# A nanobody against an archaeal Roadblock/LAMTOR2 domain

The target is a Roadblock/LAMTOR2 domain-containing protein from Archaea. Its binding site spans a helical stretch from His54 to Tyr68, the strand from Pro89 to Ser91, and nearby loop residues including Asn27, Asn72 and Ser92.

Target sequence: MGNNYDELTQKILALDPQVRFAGVANNKGELVAGGQKDDVEKLLAEDDVKMSIHYALQKRDLYTNLAYRIGNETSSITEYEKVTMITIPISSSELFLVSTEPRADYLKIIDAVRSELGLSGD

Starting nanobody: DVQLVESGGGLVQAGGSLRVSCAASGRTRFIYVMGWFRQAPGKEREFVAAISFMGDSTYYADSVKGRFTISRDSAKNTVYLQMNSLKPEDTAVYYCAAANVNLPPDLLTSELFDYWGQGTQVTVSS

A model of the two together, with the target as the first chain:
Amino acid sequence: MGNNYDELTQKILALDPQVRFAGVANNKGELVAGGQKDDVEKLLAEDDVKMSIHYALQKRDLYTNLAYRIGNETSSITEYEKVTMITIPISSSELFLVSTEPRADYLKIIDAVRSELGLSGD
Amino acid sequence: DVQLVESGGGLVQAGGSLRVSCAASGRTRFIYVMGWFRQAPGKEREFVAAISFMGDSTYYADSVKGRFTISRDSAKNTVYLQMNSLKPEDTAVYYCAAANVNLPPDLLTSELFDYWGQGTQVTVSS
Repeated sequence: MGNNYDELTQKILALDPQVRFAGVANNKGELVAGGQKDDVEKLLAEDDVKMSIHYALQKRDLYTNLAYRIGNETSSITEYEKVTMITIPISSSELFLVSTEPRADYLKIIDAVRSELGLSGD
Repeated sequence: DVQLVESGGGLVQAGGSLRVSCAASGRTRFIYVMGWFRQAPGKEREFVAAISFMGDSTYYADSVKGRFTISRDSAKNTVYLQMNSLKPEDTAVYYCAAANVNLPPDLLTSELFDYWGQGTQVTVSS
């Protein structure tokens, strides 16, 4: 692999059995690396995955208007009854996206992504 | 850290067009906003245009709306300002600027930008 995001998403998919999805989205809502873990039930159809990425980008866009006071978002965790969604900004225009089973070790996953990209000391 | 290099300035007749560009290098992963300010002799530096890297939203000073277009090439970390229908009043040094946090439109002021280029002269003759 000549692409760090391809290797990173594969590493995160393998990191913990509770990970269901690991991918990178650009600011146009396109998934540019990764995806659903093999042999895991798909809770969202492909069009719904695109919709969820759009919502994650929109939420980020709204909250970054506060960043001049409180700093940039480093991660977010949203728990649903059937799944947890984690977003990790990895650049000004890219989000690392993870979904897990409820009550996974979210901080372990966030730390792994950020450490691999050299963001942990920020 | 982050370095900004402008290019494309010059002399042009009124009514003409000019395109300036700004290439960012260094630690660019978390540049959220890039934009242009200008300063004419004896005047304060004023906002011209900006682009947010989160959604490619663009913002313009009223004096340039409809005439100037800001855009970017994310693969090259380069921002462009296309200046059309130029007027003698547009004569200034144009400075590229970048910020490490997103800035709402009403906060696009020079004090909140973290990095600055050396400037490029644009001269519009009548």

All structures and binding effects here are computed, and none comes from experiment. Numbering runs sequentially along each chain, not by an antibody scheme. Mutations are always in the nanobody, and each mutant is built from and compared with the running best, initially the starting design.

## CDR3 and the helical face

How does Asn102Gly + Leu107Met in CDR3 fare?

Prediction: It comes out ahead and becomes the running best. Asn102 rested against target Thr64, whereas Gly102 hydrogen-bonds through its backbone to target Tyr68 and Asn72. Met107 touches Tyr68 as leucine did, and binder Pro104 now joins it, while binder Met54 leaves Thr64. Glycine may let the loop settle closer, but this pair cannot separate the two effects.

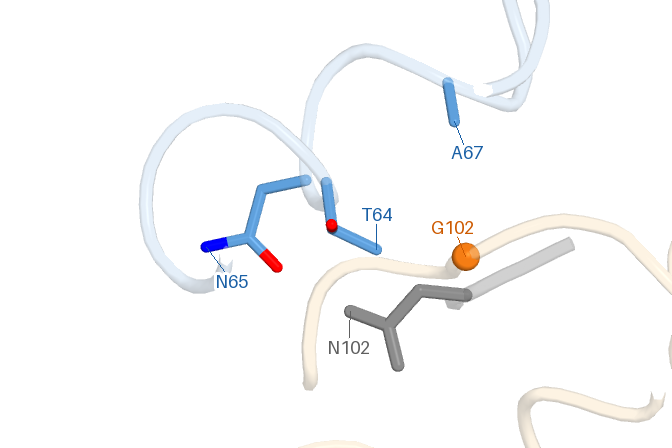
Asn102Gly near target Thr64, Asn65 and Ala67, with the old side chain gray, the new one orange and target residues blue. These views use one predicted model apiece and draw its polar contacts as dashes; the description keeps to bonds found in a majority of the models.

What happens with Gly102Arg + Pro104Asn in the same loop?

Prediction: This mutant is far less likely to bind, by the model. Gly102 made backbone bonds and Pro104 lay against target Asn65 and Tyr68, but now no reliable pose emerges. Crowding by arginine, loss of proline's rigidity, or both could be responsible.

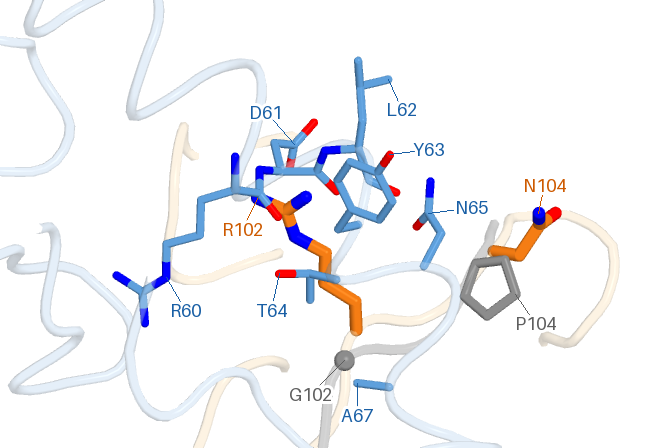
Gly102Arg + Pro104Asn laid onto the earlier design's pose, beside target residues Arg60 to Asn65 and Ala67.

## CDR2 and CDR3 at the edges of the site

What does Gly55Arg do in CDR2?

Prediction: It is expected to enhance affinity and is carried forward. Glycine only grazed target Asn27, while arginine reaches target Asp61, although binder Met54 loses a backbone bond to Asn27. A long, positive side chain plausibly suits this acidic spot, though no salt bridge is established.

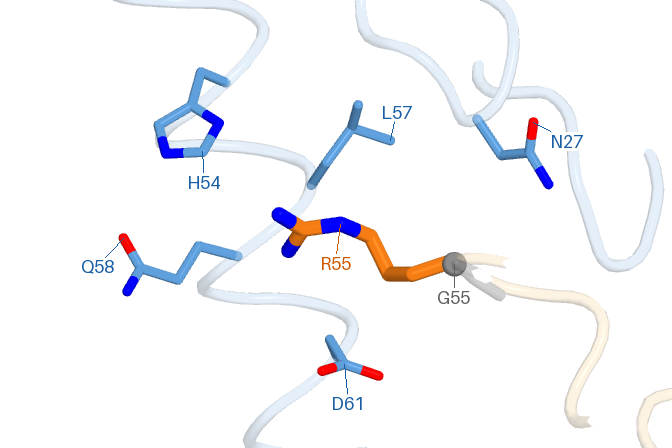
Gly55Arg with target Asn27, Leu57, Gln58 and Asp61.

How does the CDR3 mutation Asn100Asp compare?

Prediction: It comes out about level, so the running best stands. Both residues hydrogen-bond to target Asn72 through their backbone, which probably explains why swapping an amide for a similarly sized acid matters little.

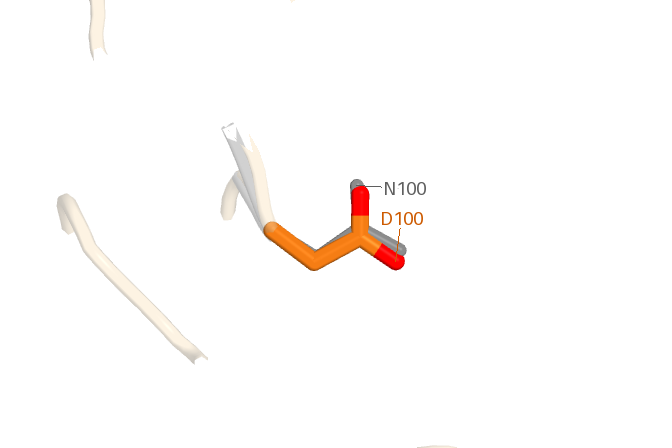
Asn100Asp, with no target residue close enough to be drawn.

## CDR1 and the strand around Ser91

What follows from Tyr32Leu in CDR1?

Prediction: It is predicted to diminish binding sharply. Tyrosine hydrogen-bonded to target Arg60 and leaned on Asn72 and Ser92, and with leucine the model cannot place the nanobody confidently. Leucine lacks both the flat ring and the hydroxyl, suggesting that this polar patch needs one or both.

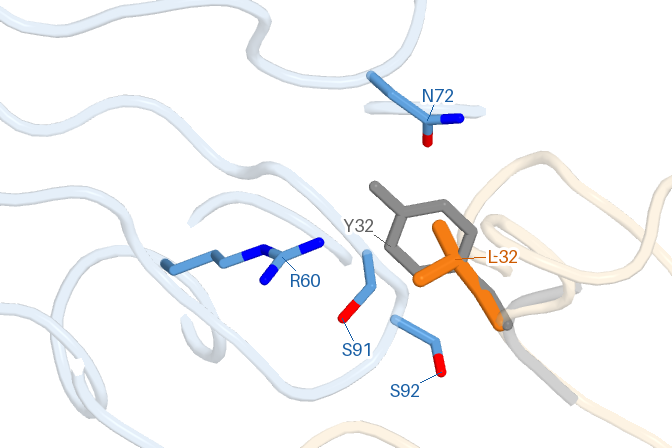
Tyr32Leu with target Arg60, Asn72, Ser91 and Ser92.

What about its neighbor, with Ile31Phe?

Prediction: The mutant falls behind in the prediction. Either residue makes a backbone bond to target Ser92, and binder Met54 even regains its bond to target Asn27. The contacts do not explain the setback.

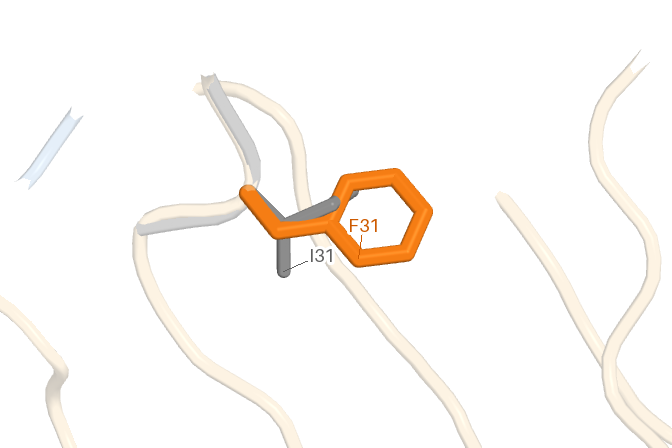
Ile31Phe, with no target residue near enough to show.

Where does Arg29Glu leave CDR1?

Prediction: It is expected to reduce affinity greatly. Arginine hydrogen-bonded to the backbone of target Ile90 and lay along Ile90 and Ser91. Glutamate keeps only the main-chain bond to Ser92. Being shorter and negatively charged, it presumably can neither cover the strand nor donate a hydrogen bond to it.

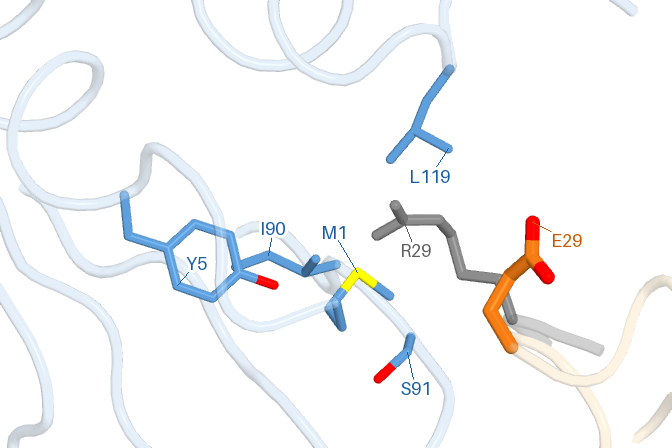
Arg29Glu with target Tyr5, Ile90, Ser91 and Leu119.

## Aromatic contacts across the loops

How does Met107Trp in CDR3 perform?

Prediction: It is less likely to bind, by the model. Tryptophan meets target Tyr68 just as methionine did. Binder Val101 gains contact with target Asn72, but Pro104 slips off Asn65, so the bulky ring may be shifting the loop.

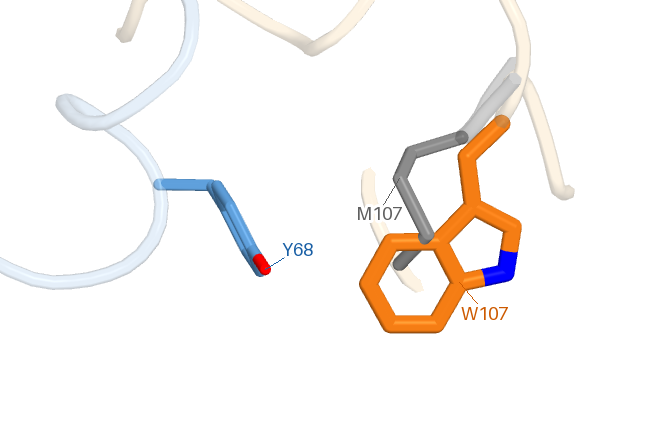
Met107Trp beside target Tyr68.

What results from Tyr32Val + Phe53Leu, in CDR1 and CDR2?

Prediction: The pair lands far behind, with no dependable modelled pose. Tyr32 had engaged target Arg60, Asn72 and Ser92, and the Phe53 backbone had bonded to Asn27. Given Tyr32Leu, losing tyrosine may be explanation enough, leaving the effect of Leu53 unknown.

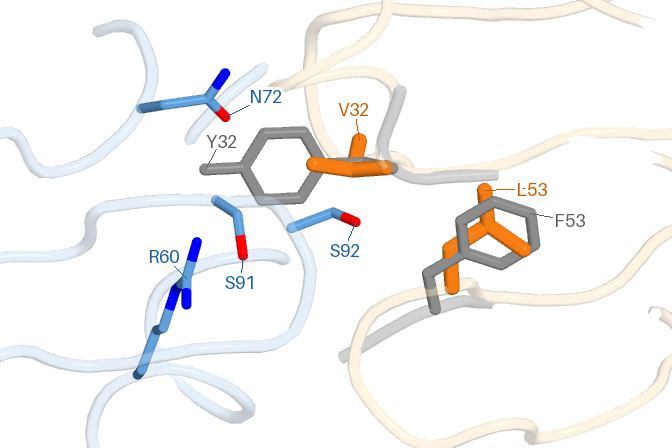
Tyr32Val + Phe53Leu with target Arg60, Asn72, Ser91 and Ser92.

How does Phe30Tyr + Leu103Met, in CDR1 and CDR3, turn out?

Prediction: Expected affinity drops steeply. Phe30 nestled against target Pro89, Ile90, Ser91 and Leu119, but tyrosine retains only Leu119. Position 103 skims the helix before and after. New contacts from binder Tyr32 to target Thr64 and binder Leu112 to target Tyr68 do not compensate. The added hydroxyl may fit this largely nonpolar niche poorly, though neither mutation is tested alone.

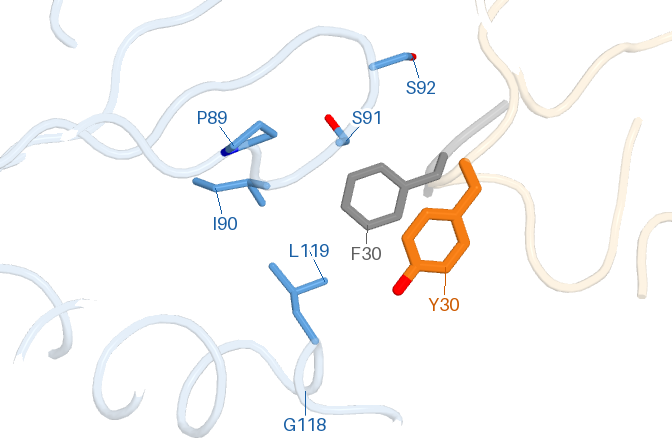
Phe30Tyr with target Pro89, Ile90, Ser91 and Leu119.

What is the effect of Phe53Trp + Asn100Asp, in CDR2 and CDR3?

Prediction: Together they are predicted to diminish binding. Both positions keep their backbone bonds, to target Asn27 and Asn72 respectively. Binder Tyr32 adds contact with target Thr64, and Met54 bonds to Asn27. Since Asn100Asp alone was neutral, tryptophan is the likelier cause, but the contacts do not show why.

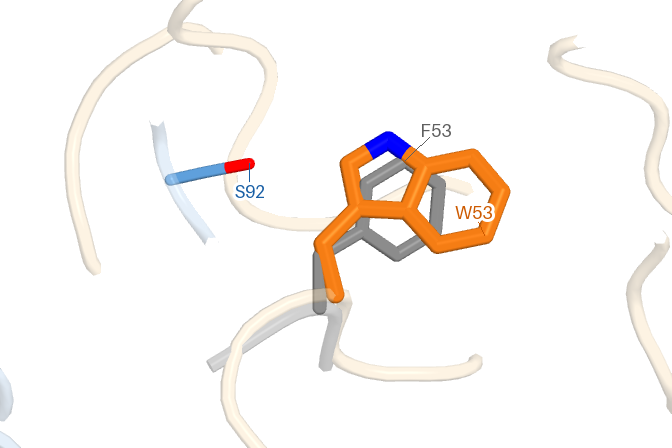
Phe53Trp near target Ser92.

And Tyr32Arg + Leu103Gly, in CDR1 and CDR3?

Prediction: Binding becomes far less likely, by the model, and no convincing pose is found. Leu103 had only brushed target Thr64 and Tyr68, whereas Tyr32 bonded to Arg60. Arginine could repel that target arginine and lacks tyrosine's ring, although glycine may also loosen CDR3.

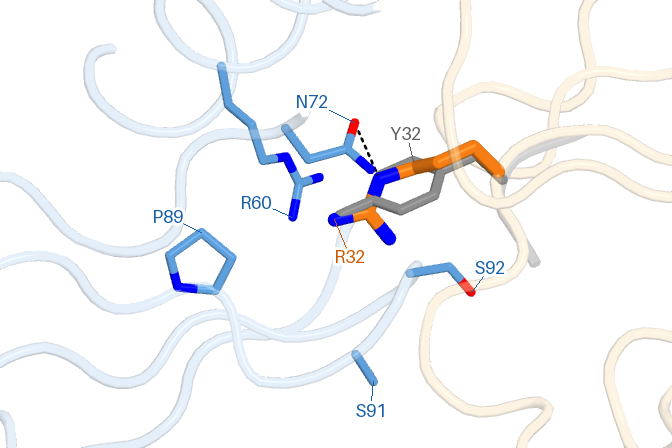
Tyr32Arg with target Arg60, Asn72, Pro89 and Ser92.

## Around target Asp61 and Asn72

What does Met54Thr + Ala99Ser, in CDR2 and CDR3, bring?

Prediction: The pair is predicted to boost binding and becomes the running best. Met54 lay against target Arg60, Asp61 and Thr64. Threonine gives up Thr64 but adds a hydrogen bond to Asp61. Binder Arg55 now reaches target Leu57, while the Phe53 backbone and the binder's framework Arg72 both bond to target Ser93.

A short hydroxyl side chain seems well suited to this charged surface. Position 99 makes no stable target contact either way, but an indirect contribution from serine cannot be excluded.

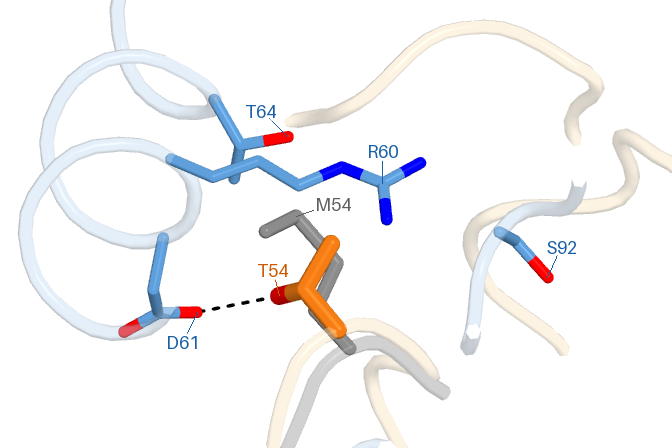
Met54Thr with target Arg60, Asp61, Thr64 and Ser92.

How does Gly102Asn, restoring the starting residue in CDR3, compare?

Prediction: It comes out far behind. Asparagine touches target Thr64 again and keeps the backbone bond to Asn72, but loses the one to Tyr68. Although binder Val101 gains contact with Tyr68, hydrogen bonds disappear from Tyr32 to target Arg60, Phe53 to Ser93, and Thr54 to Asp61. This single mutation isolates glycine's value and suggests that a side chain here disturbs the fit of all three loops.

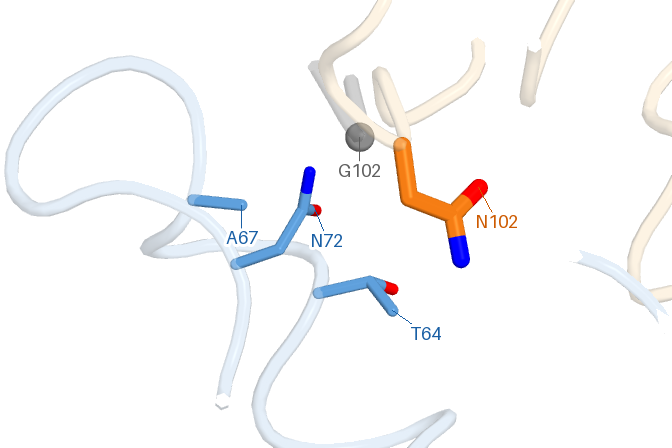
Gly102Asn with target Thr64, Ala67 and Asn72.

What comes of Tyr32Ile + Gly102Asp, in CDR1 and CDR3?

Prediction: The combination is expected to reduce affinity severely, and its pose is unresolved. It replaces both the tyrosine that bonded to target Arg60 and the glycine that bonded to Tyr68 and Asn72. Single mutations at each position were already costly, so either could suffice.

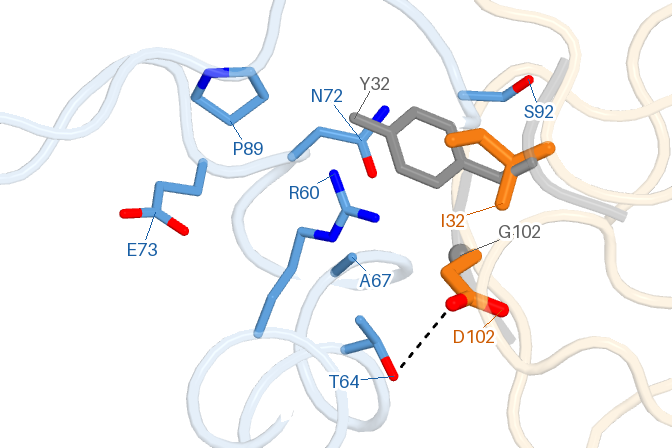
Tyr32Ile + Gly102Asp with target Arg60, Thr64, Ala67, Asn72 and Ser92.

How does Arg55Gly + Asn100Lys, in CDR2 and CDR3, fare?

Prediction: It trails by a wide margin in the prediction. Arginine lay against target Leu57 and Asp61, while glycine merely grazes Asn27 and Asp61, and binder Thr54 also loses its packing against Asp61. Lys100 preserves the backbone bond to target Asn72. The earlier gain from Gly55Arg points to the missing arginine, though lysine may share the cost.

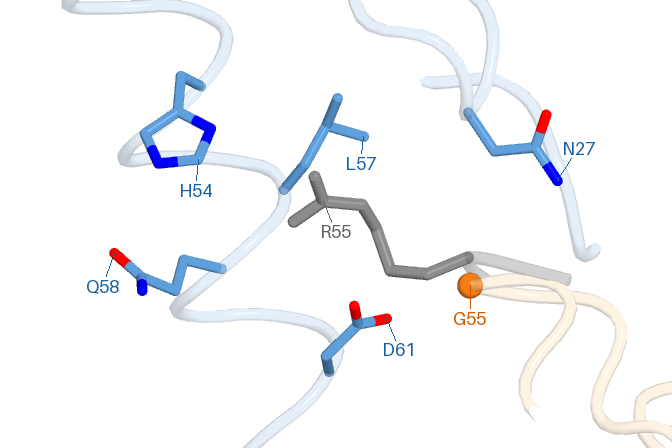
Arg55Gly with target Asn27, Leu57, Gln58 and Asp61.

## The whole interface

The overall best carries Met54Thr + Gly55Arg + Ala99Ser + Asn102Gly + Leu107Met. It comes out far ahead of the starting design in the prediction, with a confidently modelled interface.

Final nanobody: DVQLVESGGGLVQAGGSLRVSCAASGRTRFIYVMGWFRQAPGKEREFVAAISFTRDSTYYADSVKGRFTISRDSAKNTVYLQMNSLKPEDTAVYYCAASNVGLPPDMLTSELFDYWGQGTQVTVSS

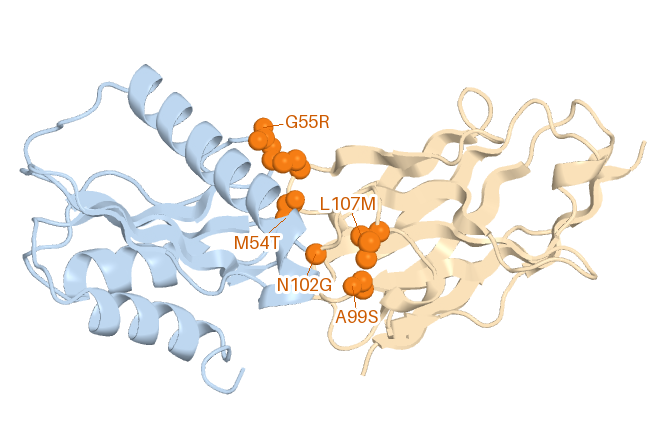
The final complex, with the target pale blue, the nanobody pale orange and side chains that differ from the start as orange spheres.

In CDR1, the predictions favor Arg29 as a long hydrogen-bond donor along target Ile90, and Phe30 as a nonpolar ring by Pro89 and Leu119. They also favor Tyr32, whose ring and hydroxyl serve target Arg60, Asn72 and Ser92. Every mutant lacking this tyrosine loses a reliable pose.

In CDR2, they favor a small hydroxyl-bearing residue at 54, tested only alongside Ser99, and arginine at 55, both facing target Asp61. In CDR3, they favor glycine at 102 for backbone bonding to target Tyr68 and Asn72, with Pro104 and a flexible methionine at 107 against Tyr68. Position 100 bonds through its backbone and accepts asparagine or aspartate.

The predictions argue against glutamate at 29, replacing Tyr32, and adding a side chain at 102. Extra aromatic bulk is also disfavored at 31 and 107, and probably at 30 and 53.